Researcher: The target is a DSBA-like thioredoxin domain-containing protein from Nevskiaceae: MTEYLRRAAAPRTVVALSRWRAPQQTLGRLRRLLGLRPRIELFFAYDDPYSALALPGLIVIAESHGAVLALRPLLERGIDGDPAAAQRRHHAVVDSQRLAQRDGRALSRGAPLTPEAVAFLAEWTAAAQDRPGIAAFAAAALHRLWFQSDGSVNRDDYAALYRRHLGEAPANVPAAPTVARNRARLLKLGHWESPAAYVGGEWFFAHERLPQIDACLRALES

The starting nanobody, numbered sequentially along its chain, is: EVQLVESGGGVVQPGGSLRLSCAASGSESDIWVMAWYRQAPGKQRELVALIFVSGPGWSADSVKGRFTISRVNAKDTVYLQMNSLRPEDTALYYCYMLDDSKDGFDFYWGQGTLVTVSS

Modeller: All structures and binding changes here are computed predictions, not laboratory measurements.

Researcher: The first candidate is Y96W in CDR3, where tyrosine rests against target V60. What happens?

Modeller: The modelled interface deteriorates, so the starting design remains the baseline. No reliable pose emerges, though the larger ring may fit poorly here.

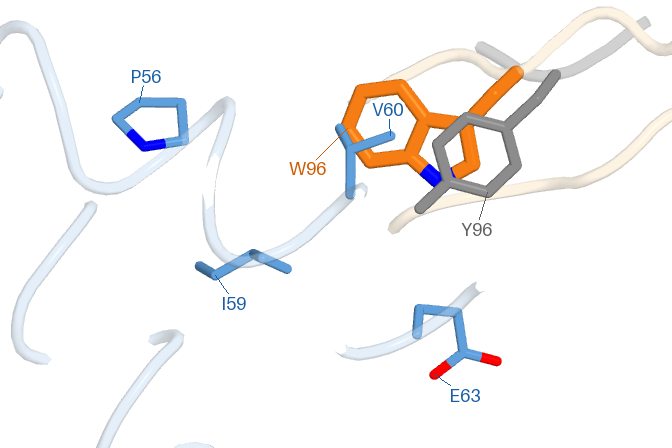
Y96W near target V60 and E63, with the old side chain gray, the new one orange and target residues blue. In every panel, a dashed line is a polar contact in that particular model; the discussion ignores those that don't recur across predictions.

Researcher: What about S54V with F105V? S54 in CDR2 hydrogen-bonds to the backbone of target D103 and G104, while F105 in CDR3 touches target P56, A139 and H143.

Modeller: The calculation strongly disfavors the pair. The binder's placement is uncertain, and neither substitution can be singled out.

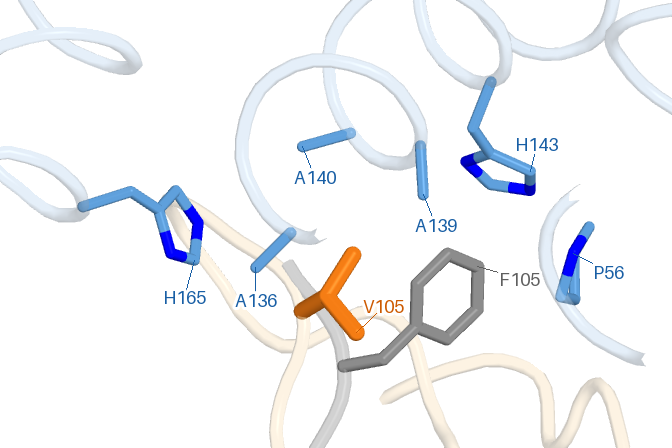
F105V near target P56, A139 and H143.

Researcher: And W58L, where the CDR2 tryptophan lies against target L210 and P211?

Modeller: It is disfavored, and the baseline stays. Without a dependable pose, the contacts offer no explanation.

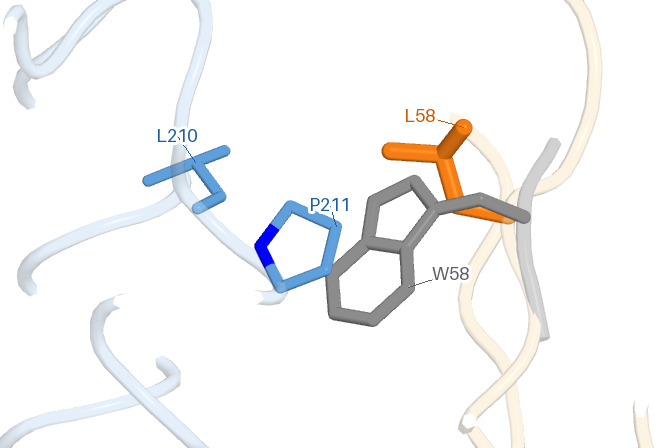
W58L laid onto the earlier design's pose, beside target L210 and P211.

Researcher: Next are D100Y and K102R in CDR3. D100 forms a salt bridge with target R105 and a hydrogen bond with H143; K102's backbone bonds to target R144.

Modeller: The modelled interface improves, and both enter the baseline. Y100 lies against target P56, A139, A140 and H143, while R102 keeps the backbone bond. Binder D30 and I31 now engage target R105, and S54 loses its bonds. The ring plausibly suits this largely nonpolar patch, but its contribution is not isolated.

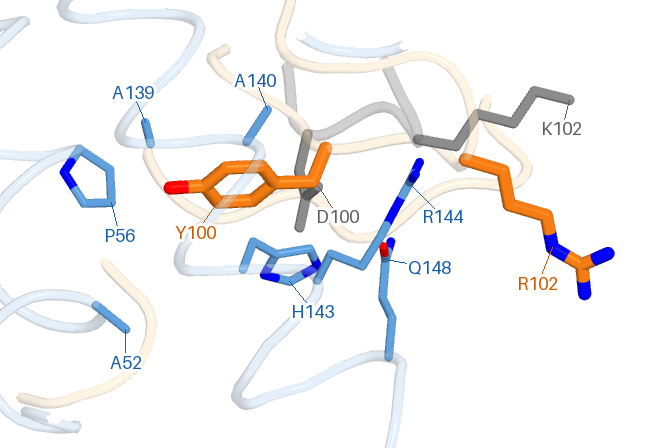
D100Y and K102R with target P56, A139, A140, H143 and R144.

Researcher: How does D30L fare? This CDR1 aspartate pairs with target R105 and hydrogen-bonds to H143.

Modeller: The prediction is about the same, so D30 stays. Leucine makes no lasting contact, but a new salt bridge between binder R45 and target E63 may help compensate.

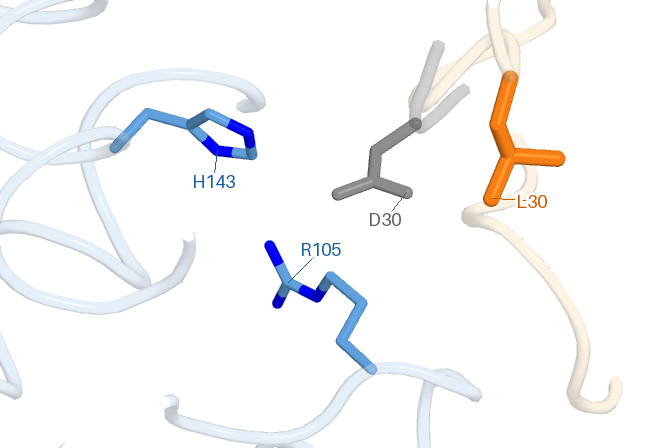
D30L beside target R105 and H143.

Researcher: Consider Y96K with F105H. Y96 touches target V60; F105 now meets target I59, A136 and A139, its backbone bonding to H165.

Modeller: The modelled interface deteriorates sharply, and neither is kept. K96 forms a salt bridge with target E63. H105 touches and hydrogen-bonds to target A136 but loses the other partners. The new polar contacts may not repay the lost nonpolar packing.

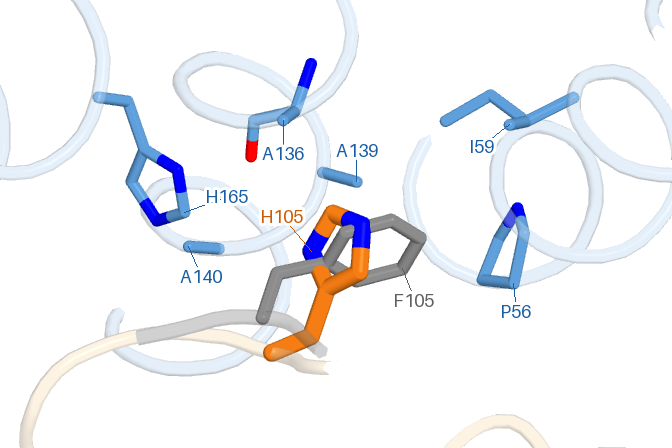
F105H near target I59, A136, A139 and H165.

Researcher: What of W58F with F105V? W58 contacts target I61, L210 and P211, and F105 sits against target I59, A136 and A139.

Modeller: This candidate is strongly favored and becomes the baseline. F58 keeps those partners and adds target D214. V105 touches target A136 and H165, retaining the backbone bond. Smaller hydrophobic side chains may settle better, but neither earns the credit alone. F105V also belongs to the earlier, strongly disfavored pair, so context probably matters.

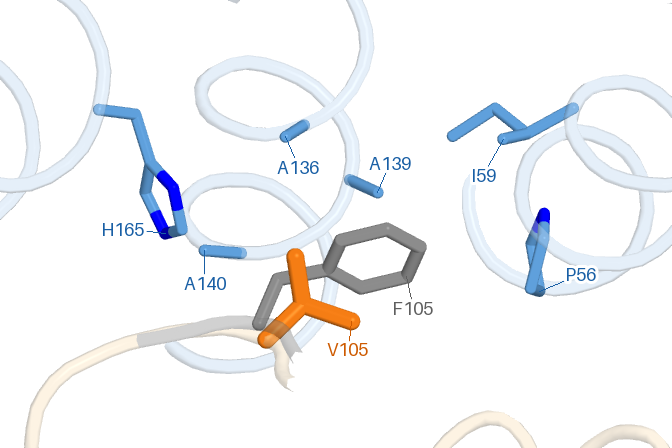
F105V near target I59, A136, A139 and H165.

Researcher: Then come S101N and V105R. The backbone of S101 bonds to target Q148, and V105 meets target A136 and H165.

Modeller: The calculation heavily disfavors them, leaving the baseline intact. There is no trustworthy pose. A long, charged arginine may be awkward beside the target's alanines, though the asparagine could also be responsible.

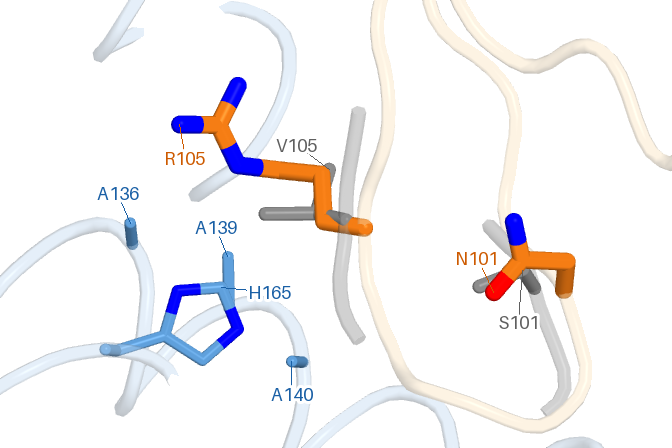
V105R and S101N with target A136, A139, A140 and H165.

Researcher: And binder D103E, where the CDR3 aspartate only grazes target L161, R164 and H165?

Modeller: The modelled interface is essentially unchanged, so aspartate remains. Glutamate brushes target R144, L161 and R164. With the charge preserved and contact so light, extra length probably matters little.

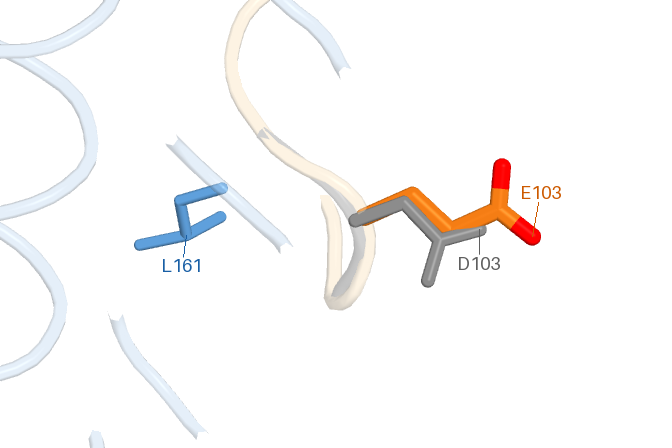
Binder D103E beside target L161.

Researcher: What does binder P56V do? That CDR2 proline has no consistent target contact.

Modeller: It improves the modelled interface and joins the baseline. Valine reaches target P211. Binder F52 gains target I61 and binder L98 gains target V60, although F58 loses target L210. Valine may extend the hydrophobic contact, or removing proline may let the loop adjust.

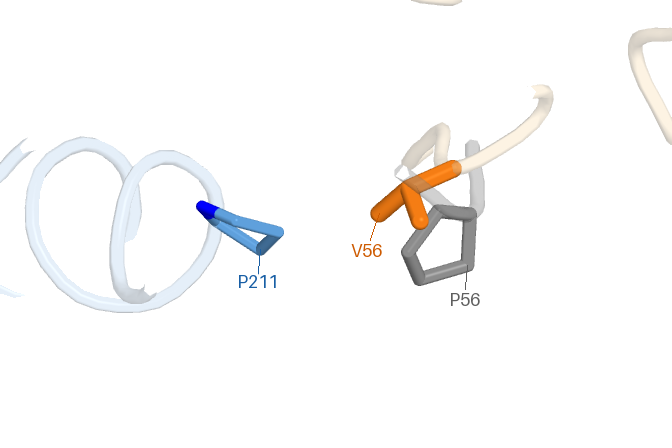
Binder P56V beside target P211.

Researcher: Now F52Y with Y100G. F52 in CDR2 covers target G57, I61, L210 and P211; Y100 covers target P56, A139, A140 and H143.

Modeller: A large deterioration follows in the model, and both are dropped. Y52 only skims the target, G100 has no stable contact, and binder D30 and I31 lose their bonds to target R105. Removing one ring and adding a hydroxyl to the other may disrupt both nonpolar patches.

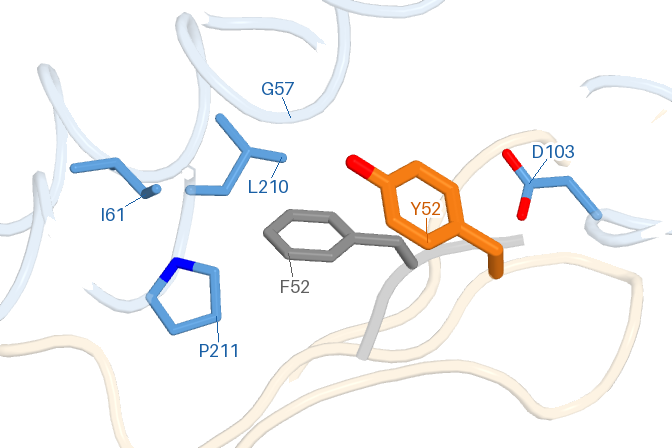
F52Y among target G57, I61, L210 and P211.

Researcher: How about Y100S with R102N? Y100 has those same partners, while R102 hydrogen-bonds to target R144 and Q148.

Modeller: The pair is strongly disfavored, so the baseline holds. No pose is reliable. Loss of the ring at position 100 is a plausible cause shared with the previous candidate, but neither isolates it.

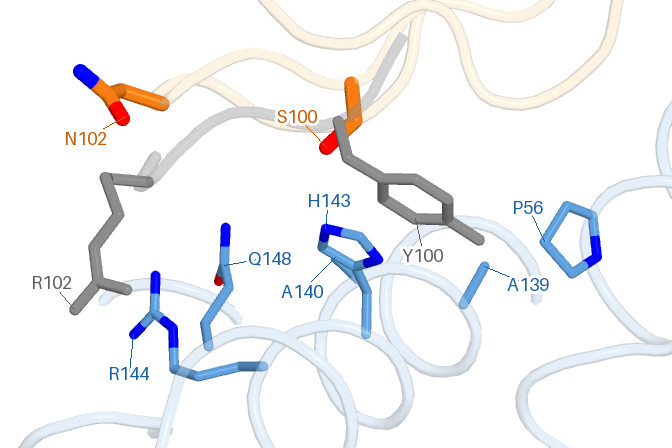
Y100S and R102N with target P56, H143, R144 and Q148.

Researcher: What does Y96W do on this baseline, where tyrosine touches target V60 and hydrogen-bonds to E63?

Modeller: The calculation disfavors it, and tyrosine stays. Tryptophan keeps V60 but loses the E63 bond, and binder V56 parts from target P211. Tyrosine may offer a balance of size, packing and polarity that neither tryptophan nor lysine matches.

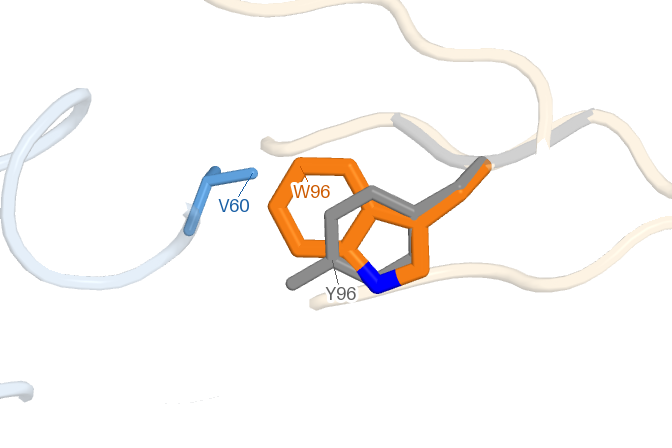
Y96W beside target V60, with the old binder laid onto the new pose.

Researcher: And S54V with F58L? S54 lightly contacts target D103, and F58 rests on target I61, P211 and D214.

Modeller: The result is roughly level, and neither is adopted. V54 meets target L53, while L58 keeps the phenylalanine's partners. Leucine at 58 is disfavored in the starting design, so its tolerance here may depend on the surrounding substitutions.

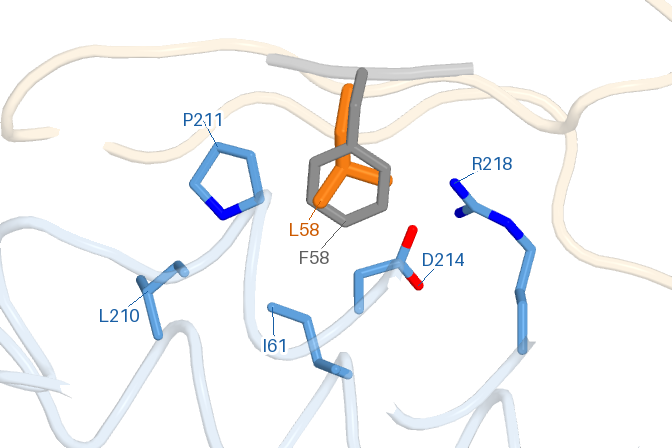
F58L near target I61, P211 and D214.

Researcher: What about binder G57A, at a CDR2 position without steady target contact?

Modeller: The modelled interface hardly changes, and glycine stays. Alanine finds no lasting partner either, which probably explains the indifference.

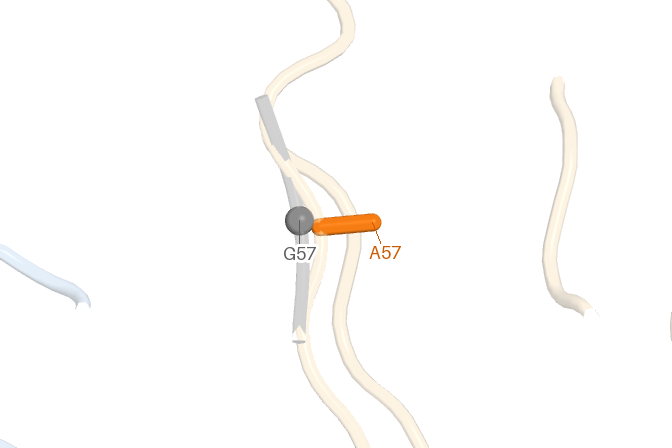
Binder G57A, with no target residue close enough to draw.

Researcher: Which design is best overall?

Modeller: The baseline carrying P56V, W58F, D100Y, K102R and F105V is strongly favored over the start, with a confidently predicted interface: EVQLVESGGGVVQPGGSLRLSCAASGSESDIWVMAWYRQAPGKQRELVALIFVSGVGFSADSVKGRFTISRVNAKDTVYLQMNSLRPEDTALYYCYMLDYSRDGVDFYWGQGTLVTVSS

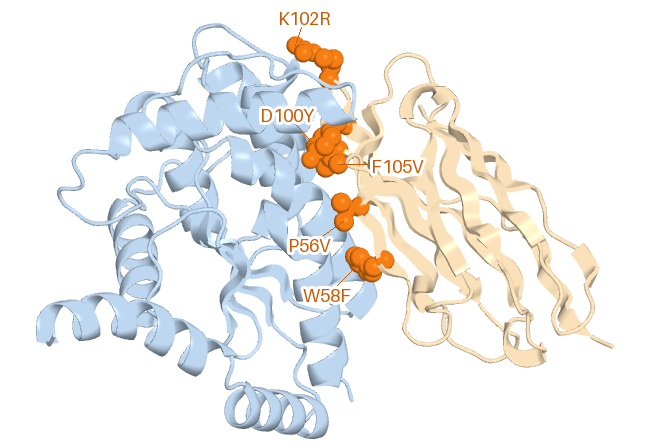
The final complex, with the target pale blue, the binder pale orange and side chains that differ from the start as orange spheres.

Researcher: What does this target want from a binder?

Modeller: The predictions favor hydrophobic coverage of its helices. In CDR2, F52, V56 and F58 gather around target I61, L210 and P211. In CDR3, the favored design has an aromatic Y100 over target P56, A139, A140 and H143, a compact V105 by target A136 and H165, and Y96 spanning target V60 and E63.

Polar contacts border that packing: binder D30 with target R105, binder R102 with target R144 and Q148, and binder D106 with target R164. D30 appears replaceable, and conservative substitutions at binder 57 and 103 make little difference.

The calculation argues against tryptophan at binder 96. Less certainly, because they come in pairs, it disfavors lysine at 96, tyrosine at 52, small residues at 100, asparagine at 101 or 102, and histidine or arginine at 105.